# Substitutions in a nanobody directed at a YdhG-like domain

The nanobody covers a largely helical surface of a YdhG-like domain-containing protein from Microbacteriaceae. Aromatic and aliphatic side chains from the helices and a proline from a strand lie there beside polar groups, including a glutamate. All structures and binding effects described here are computed, and none has been measured.

Target sequence: MPKFDNFTDFYASLAPEQLEHITSLVEWVSTNYPELEPVIAWNQPMFKSGTKYILGFMPTKKHTNLLTVTDTAVTELMPQLTHYKHGTRSIQLPFDWSIDPELFAQVISLRMKEEGLS

Starting nanobody: QVQLQESGGGLVQPGGSLRLSCAASGFNFIFYRFSWVRQAPGKGLEVVSDIDQIGNYTYYADSVRGRFTISRDNAKNTLYLQMNSLKPEDTAVYYCAKLDYYRGRYTLVYRGPGTQVTVSS

This is the structural model for those sequences.
């Protein structure tokens, strides 16, 4: 099983649609939330504040999963997620999804609050 | 802050070669696509070449295809343009440019001060 510990090798492993989508997401979060530290953890892009993982992205064949790490963000946002397929700790982002800054703001805010960072 | 600094320009004879470099700082270089653009005297900006985050996708203008090669070294935060078989028509100020993905397309949002390339006998 290939393991990645850096963005170059992770990106090199992706199919073209996956690469295009996940690079746009990582770029957007890095640009708009520079206080979050991007790393490869669990073989995928994750964003940290201090020692706490706040969110991440998992590529699949058909979409990118926004990972919320714990159940809290999806539970709290359930009424606003009517347009999204989701699990208990993930929200599916289609490859043609137009970035919704409010979704990211709400997930990040809830995760920061949950970790005692806000 | 975003900083891009081009170097490697100069005076060269037709048929010669130059390698341009662009040192980047103030942002996570690996997360962005880059472009080389040029401005010849009395002309507008021309996109010369683009490169994705890892070099899997590149673009070349027809005027330079087969003669120029774009590359990047993510460990050194540096973008390159190898220019071979230079022609007087390649005379221009060359800029490296950081692209941002916005609403389904990549747009130029920042460029460095440029480096002069002059191809003349």
């Amino acid at each position: 099983m290939p393991k990645f510990d850096n963005f170059t090798d992770f990106y090199a492993s992706l199919a073209p649609e996956q690469l295009e989508h996940i690079t746009s997401l990582v770029e957007w979060v890095s640009t708009n939330y520079p206080e979050l530290e991007p790393v490869i953890a669990w073989n995928q892009p994750m964003f940290k504040s201090g020692t706490k993982y706040i969110l991440g992205f998992m590529p699949t064949k058909k979409h990118t999963n926004l990972l919320t790490v714990t159940d809290t963000a999806v539970t709290e946002l359930m009424p606003q997620l009517t347009h999204y397929k989701h699990g208990t700790r993930s929200i599916q982002l289609p490859f043609d999804w137009s970035i919704d800054p409010e979704l990211f703001a709400q997930v990040i805010s809830l995760r920061m609050k949950e970790e005692g960072l806000s | 802050q975003v900083q891009l600094q081009e170097s490697g320009g100069g005076l060269v004879q037709p048929g010669g070669s130059l390698r341009l470099s662009c040192a980047a700082s103030g942002f996570n270089f690996i997360f962005y696509r880059f472009s080389w653009v040029r401005q010849a005297p009395g002309k507008g900006l021309e996109v010369v070449s683009d490169i994705d985050q890892i070099g899997n996708y590149t673009y070349y203008a027809d005027s330079v295809r087969g003669r120029f090669t774009i590359s990047r070294d993510n460990a050194k935060n540096t973008l390159y343009l190898q220019m071979n078989s230079l022609k007087p028509e390649d005379t221009a100020v060359y800029y490296c440019a950081k692209l941002d993905y916005y609403r389904g397309r990549y747009t130029l949002v920042y460029r460095g001060p440029g480096t002069q390339v002059t191809v003349s006998s």

Residues are numbered sequentially along each chain, without an antibody numbering scheme. In CDR1 of the starting binder, I30, F31 and Y32 lie across a region that includes target F7, Y11, V26, E27 and P38. CDR2 meets target Y11, A12, L19 and T23, and CDR3 approaches target S24 and E27. Every substitution is in the binder, and each mutant is made from, and compared with, the best design so far.

## Y32K/Y106Q

Binder Y32 rests against target E27 and hydrogen-bonds to target T31, while Y106 in CDR3 only grazes target T23 and E27. Changing them to lysine and glutamine is predicted to weaken binding. The mutant has no reliable placement on the target. Lysine could in principle pair with the glutamate, but any such attraction appears not to offset the loss of the tyrosines.

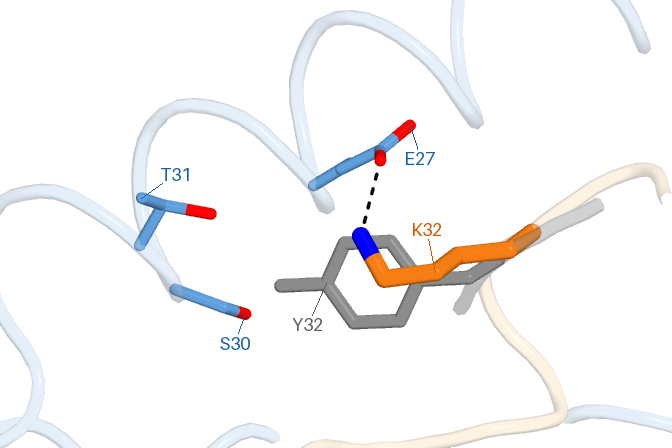
Y32K beside target E27, S30 and T31, with the old side chain in gray, the new one in orange and target residues in blue. Throughout, dashed lines are the polar contacts of just the one model drawn; a bond that most other predictions lack is treated as absent in the text.

## I30D/I54Y

Binder I30 lies against target F7 and Y11, and binder I54 against target Y11, A12 and L19. With aspartate and tyrosine in their places, predicted affinity falls sharply, and the binding mode becomes uncertain. Burying a charge against aromatic rings or crowding CDR2 with a larger side chain could each be responsible.

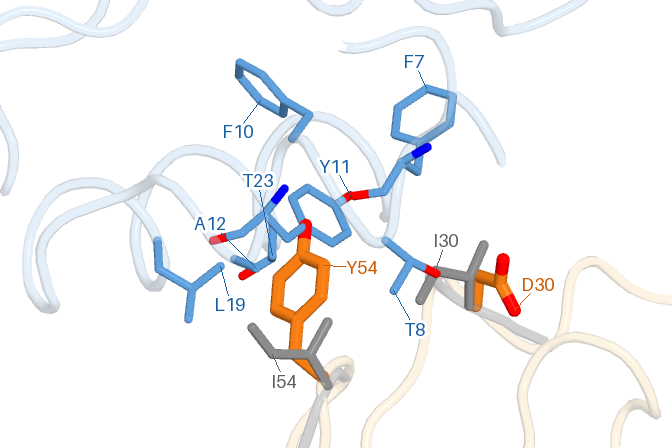
I30D/I54Y laid onto the earlier design's pose, with target F7, Y11, A12 and L19 among the residues drawn.

## F31Y/Y101F

This mutant adds a hydroxyl to binder F31, which contacts target F7, V26, S30 and P38. It also removes one from binder Y101, which touches target S24 and has a backbone hydrogen bond with target E27. The modelled interaction gets much weaker, leaving no dependable contacts to inspect. The mostly nonpolar site around binder position 31 may not accommodate a hydroxyl, although Y101F could contribute.

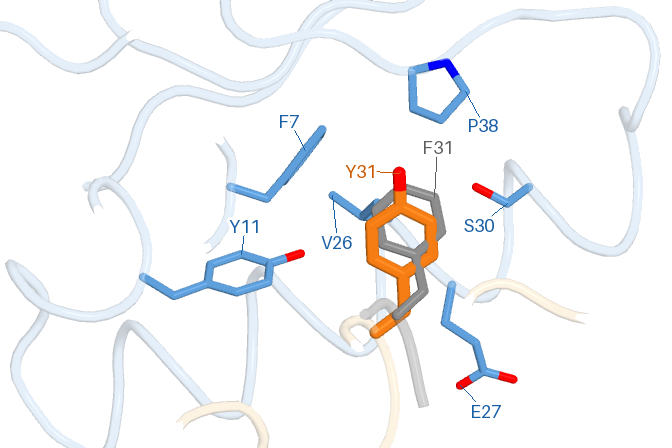
F31Y among target F7, V26, S30 and P38.

## Y32F

Phenylalanine keeps the ring that binder Y32 lays against target E27 but lacks its hydroxyl. By the model, this mutant is less likely to bind. Its position on the target is unresolved, but loss of the hydrogen bond to target T31 is the simplest explanation.

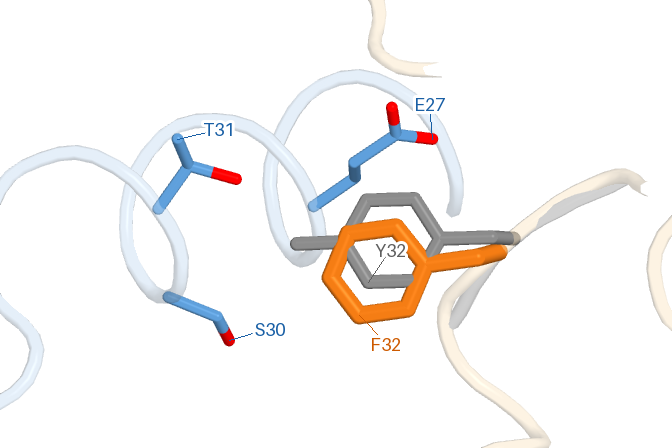
Y32F beside target E27, S30 and T31.

## Q53Y/D100H

Binder Q53 sits against target Y11 and T23, while binder D100 holds its negative charge near that of target E27. Substituting tyrosine and histidine lowers predicted affinity and yields no well-defined complex. Removing the repulsion should help, so the cost may come from fitting a bulky ring at either site.

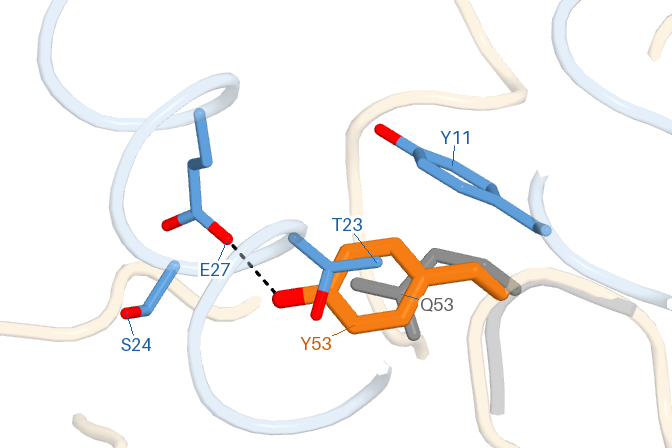
Q53Y near target Y11, T23, S24 and E27.

## F31V

A small, branched valine replaces binder F31, whose ring spans target F7, V26, S30 and P38. The substitution is predicted to strengthen binding and is carried forward.

V31 contacts target V26 and P38, and the interface shifts around it. Binder R33 gains a backbone hydrogen bond with target E27, binder Y32 and Y101 lose their hydrogen bonds to the target, and binder D100 is no longer close to the glutamate. The smaller side chain probably lets CDR1 settle in a way that the ring obstructs.

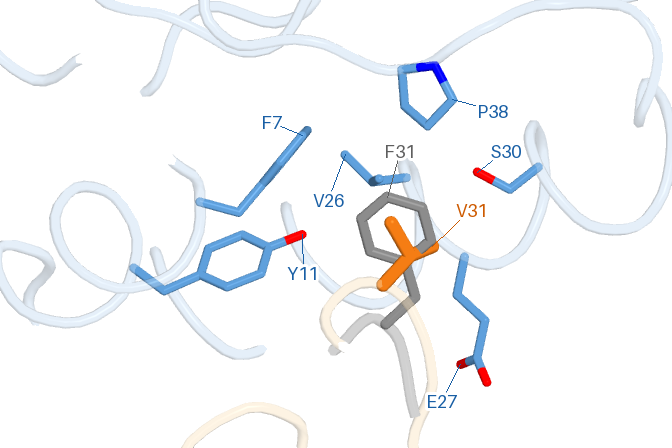
F31V among target F7, V26, S30 and P38.

## R33G

Binder R33 in CDR1 now forms a salt bridge with target E27 as well as the backbone hydrogen bond. When it becomes glycine, predicted affinity drops steeply, and the model cannot place the binder with confidence. Glycine removes the positive charge and loosens the backbone, and both effects may matter.

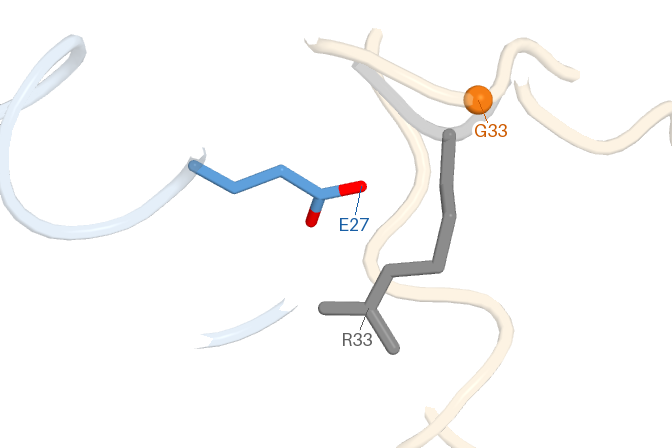
R33G opposite target E27.

## Y32F/K98T

Binder Y32 now leans on target E27 and S30, whereas K98 in CDR3 has no persistent contact with the target. With phenylalanine and threonine at these positions, the modelled interaction gets stronger, and both substitutions are kept.

F32 retains the same partners, and T98 makes no lasting contact. Elsewhere, binder I30 reaches target T8 and binder V109 meets target T31. The hydroxyl may be dispensable now that Y32 has lost its hydrogen bond, and T98 may act indirectly on the shape of CDR3, but this mutant does not separate the two effects.

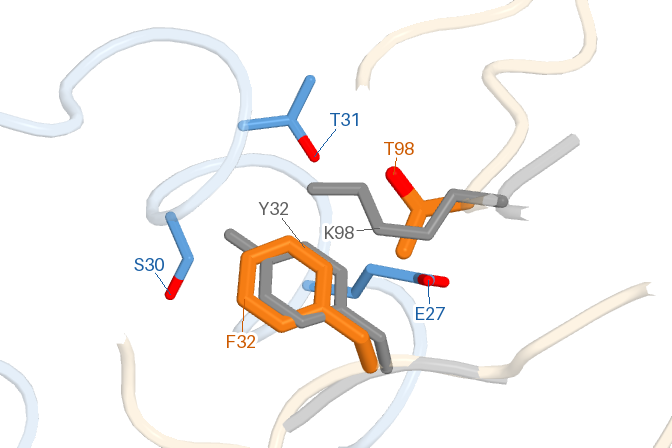
Y32F/K98T with target E27, S30 and T31.

## F32Y/R33E

This mutant restores tyrosine at binder F32, beside target E27 and S30, and reverses the charge of binder R33, the salt-bridge partner of E27. Binding is predicted to weaken greatly, and no trustworthy pose emerges. Repulsion between the glutamates is the likely cause, in keeping with R33G, though the tyrosine is not tested separately here.

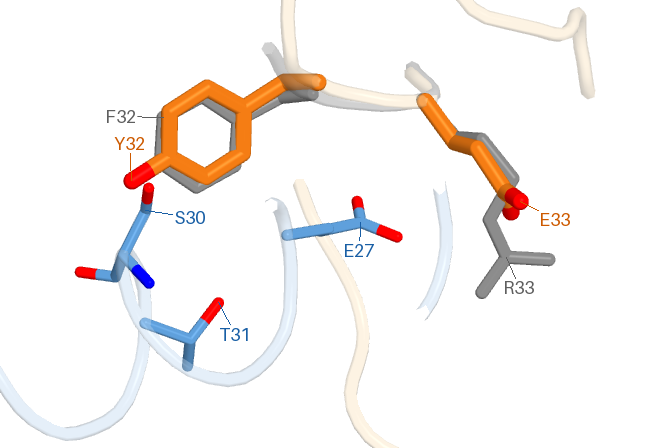
F32Y/R33E superposed on the earlier design's pose, near target E27, S30 and T31.

## F32L

Leucine replaces the ring of binder F32, which lies along target E27 and S30. The model makes this mutant far less likely to bind. L32 only brushes target E27, S30 and T31, which suggests that hydrophobicity is not enough: a broad, flat ring seems to cover this stretch of helix better than a branched chain.

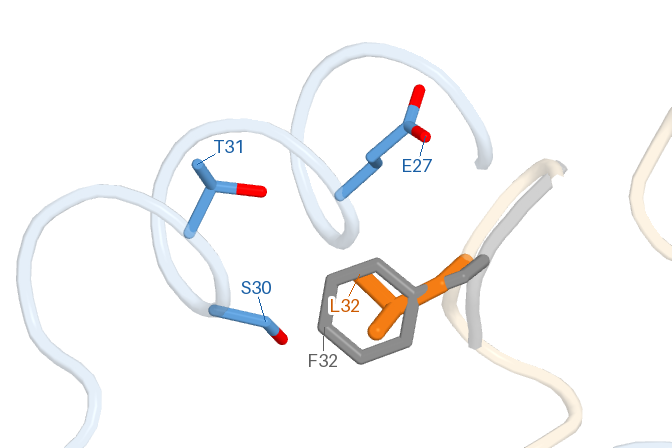
F32L beside target E27, S30 and T31.

## F32L/Q53F

The same leucine substitution, next to target E27 and S30, is combined with phenylalanine at binder Q53, which contacts target Y11 and T23. Predicted affinity falls by a wide margin, and the interface is poorly defined. F32L alone could account for this, so the result shows only that Q53F does not rescue it.

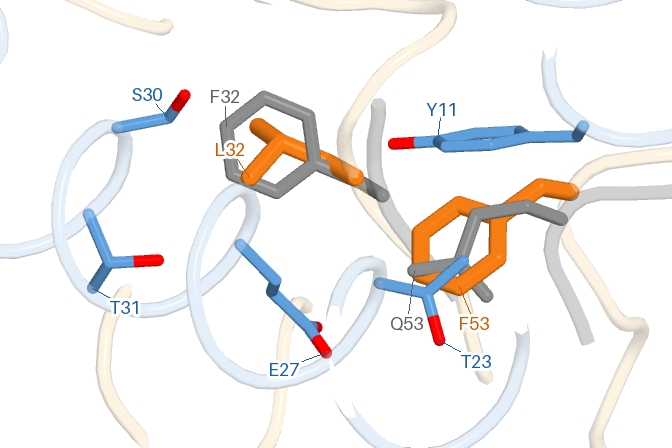
F32L/Q53F with target Y11, T23, E27, S30 and T31.

## N28I/D100L

Binder N28 in CDR1 skims target F7 and P38, and D100 in CDR3 has no consistent partner. Replacing these polar residues with isoleucine and leucine raises predicted affinity, and the mutant becomes the best design so far.

Binder I28 rests on target P38, binder L100 lies against target W28 and T31, and binder Y102 now reaches target P101. Both new side chains plausibly bury additional nonpolar surface, and the gain cannot be assigned to either alone.

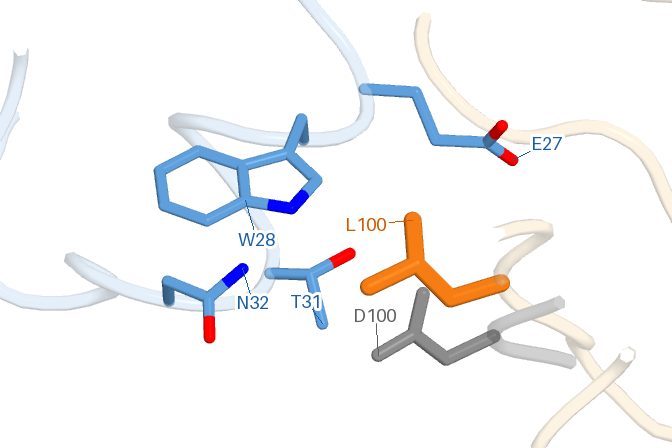
D100L near target E27, W28, T31 and N32.

## V31L/Y101F

Binder V31 now fits among target F7, V26 and P38, while binder Y101 makes no stable contact. With leucine and phenylalanine there, the modelled interaction gets weaker. L31 keeps the same neighbours, F101 remains unengaged, and binder L100 adds a contact with target E27. These contacts do not explain the loss, although leucine may be too large for the site.

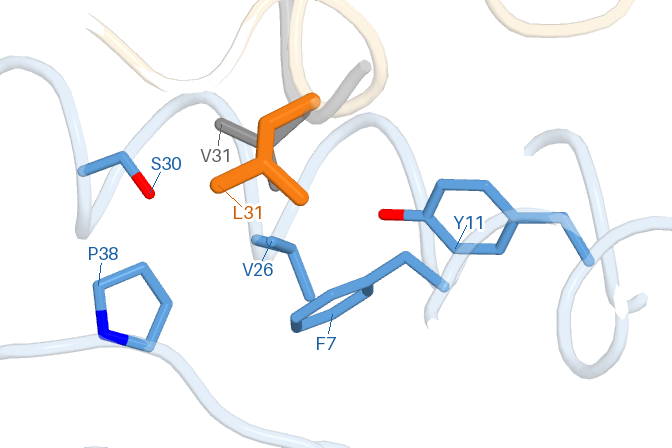
V31L among target F7, V26 and P38.

## I30V

Binder I30, in contact with target F7, T8 and Y11, is shortened by one carbon to valine. By the model, the mutant is more likely to bind, and V30 is retained. It touches the same target residues, so the contacts offer no explanation. A smaller β-branched side chain may simply fit with less strain.

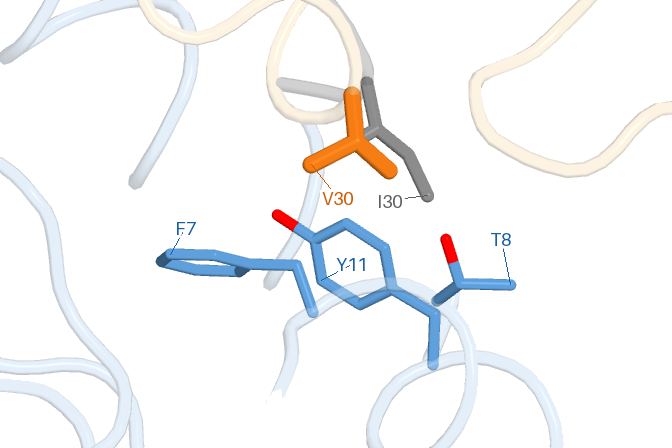
I30V against target F7, T8 and Y11.

## F32L/Q53E

Leucine replaces binder F32 at target E27 and S30, and glutamate replaces binder Q53 at target Y11 and T23. The pair is predicted to weaken binding severely, and the model settles on no clear arrangement. Loss of the ring is probably sufficient, so any added cost of the negative charge remains unknown.

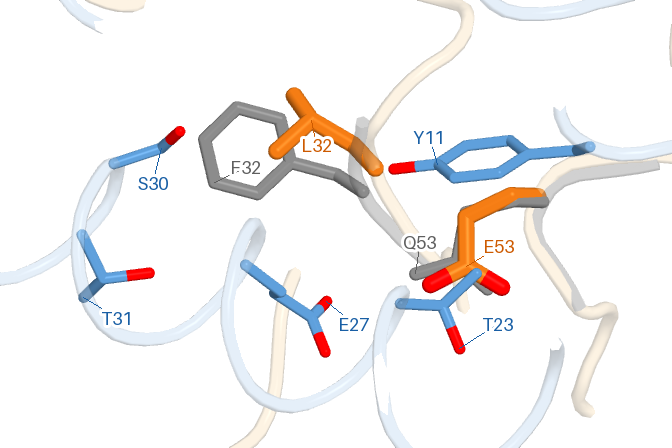
F32L/Q53E laid onto the earlier design's pose, with target Y11, T23, E27, S30 and T31.

## Y102L

Binder Y102 in CDR3 lies against target P101. When it becomes leucine, predicted affinity falls. L102 loses the proline and makes only glancing contact with target W28. Aromatic rings stack well on proline, and leucine probably lacks both the reach and the flat face required.

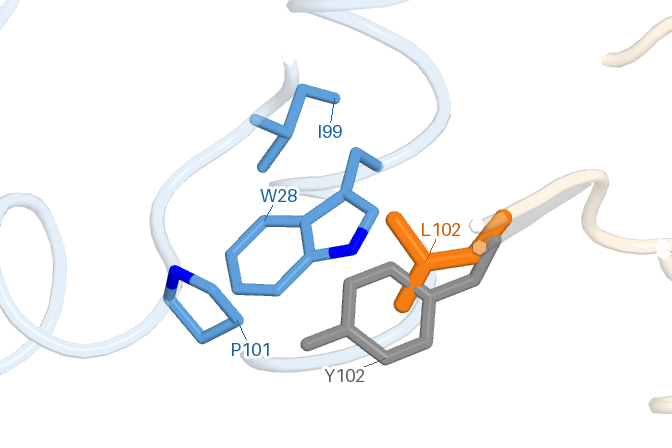
Y102L near target W28, I99 and P101.

## V31L

Leucine alone now replaces binder V31, amid target F7, V26 and P38. The modelled interaction gets much weaker. L31 keeps those partners, but binder R33 no longer lies closely against target E27. Together with F31V, this suggests that bulk at position 31 disturbs the seating of CDR1. The loss exceeds that of V31L/Y101F, but the mutants differ at binder positions 30 and 101, so the reason is unclear.

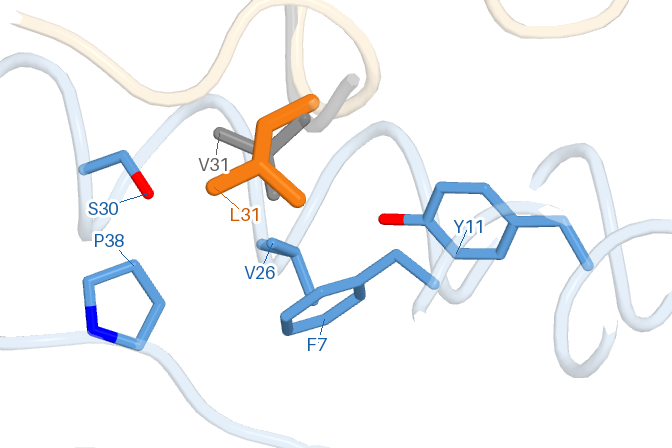
V31L with target F7, Y11, V26, S30 and P38.

## L100H

Histidine replaces binder L100, which contacts target W28 and T31. The result is a large fall in predicted affinity. H100 touches target S24 and W28 but loses T31. Although binder I54 gains target T8, binder R33 loses its close fit against target E27, and binder Y102 leaves target P101. The more polar ring appears to reposition CDR3, with effects across the interface.

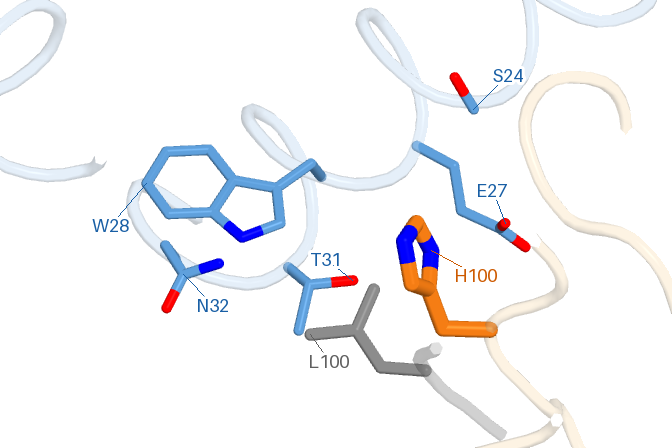
L100H among target S24, E27, W28, T31 and N32.

## F32Y

This substitution returns the hydroxyl to binder F32, against target E27 and S30. Predicted affinity is essentially unchanged, and the best design so far keeps phenylalanine. Y32 has the same partners and does not recover the hydrogen bond to target T31. The ring therefore seems to be what matters in this setting, which hints that K98T contributes to the earlier gain from Y32F/K98T.

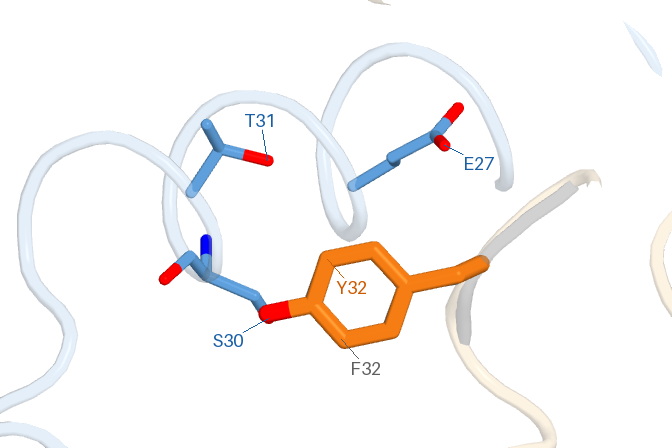
F32Y beside target E27, S30 and T31.

## N28I/I30V/F31V/Y32F/K98T/D100L

The best design overall carries these six substitutions. It is predicted to bind far more strongly than the starting nanobody, and its interface is modelled with confidence.

Final sequence: QVQLQESGGGLVQPGGSLRLSCAASGFIFVVFRFSWVRQAPGKGLEVVSDIDQIGNYTYYADSVRGRFTISRDNAKNTLYLQMNSLKPEDTAVYYCATLLYYRGRYTLVYRGPGTQVTVSS

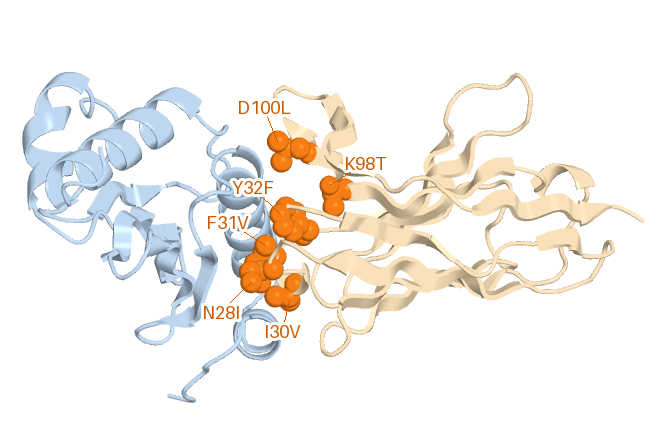
The whole final complex, with the target in pale blue, the binder in pale orange and side chains that differ from the start as orange spheres.

## What the target asks of a binder

The predictions favor a CDR1 that is nonpolar but compact. Binder I28 covers target P38, V30 meets target F7, T8 and Y11, and V31 fits among target F7, V26 and P38. Binder position 32 calls for an aromatic ring over target E27 and S30, with phenylalanine and tyrosine about equal in the final setting. Arginine is favored at binder position 33, where it lies against target E27 and shares a backbone hydrogen bond with it.

In CDR3, the model favors leucine at position 100 against target W28 and T31, and tyrosine at 102 against target P101, with binder V109 also touching target T31. Binder Q53 and I54 cover the region around target Y11, but they are changed only alongside other residues, so their preferences remain uncertain. The hydrogen bond from framework N74 to target T8 is untested.

The predictions argue against side chains larger than valine at binder positions 30 and 31, leucine in place of the rings at 32 and 102, removal or reversal of the charge at 33, and histidine at 100. These preferences can depend on the rest of the design: the hydroxyl at position 32 is favored in the starting nanobody and makes little difference in the final one.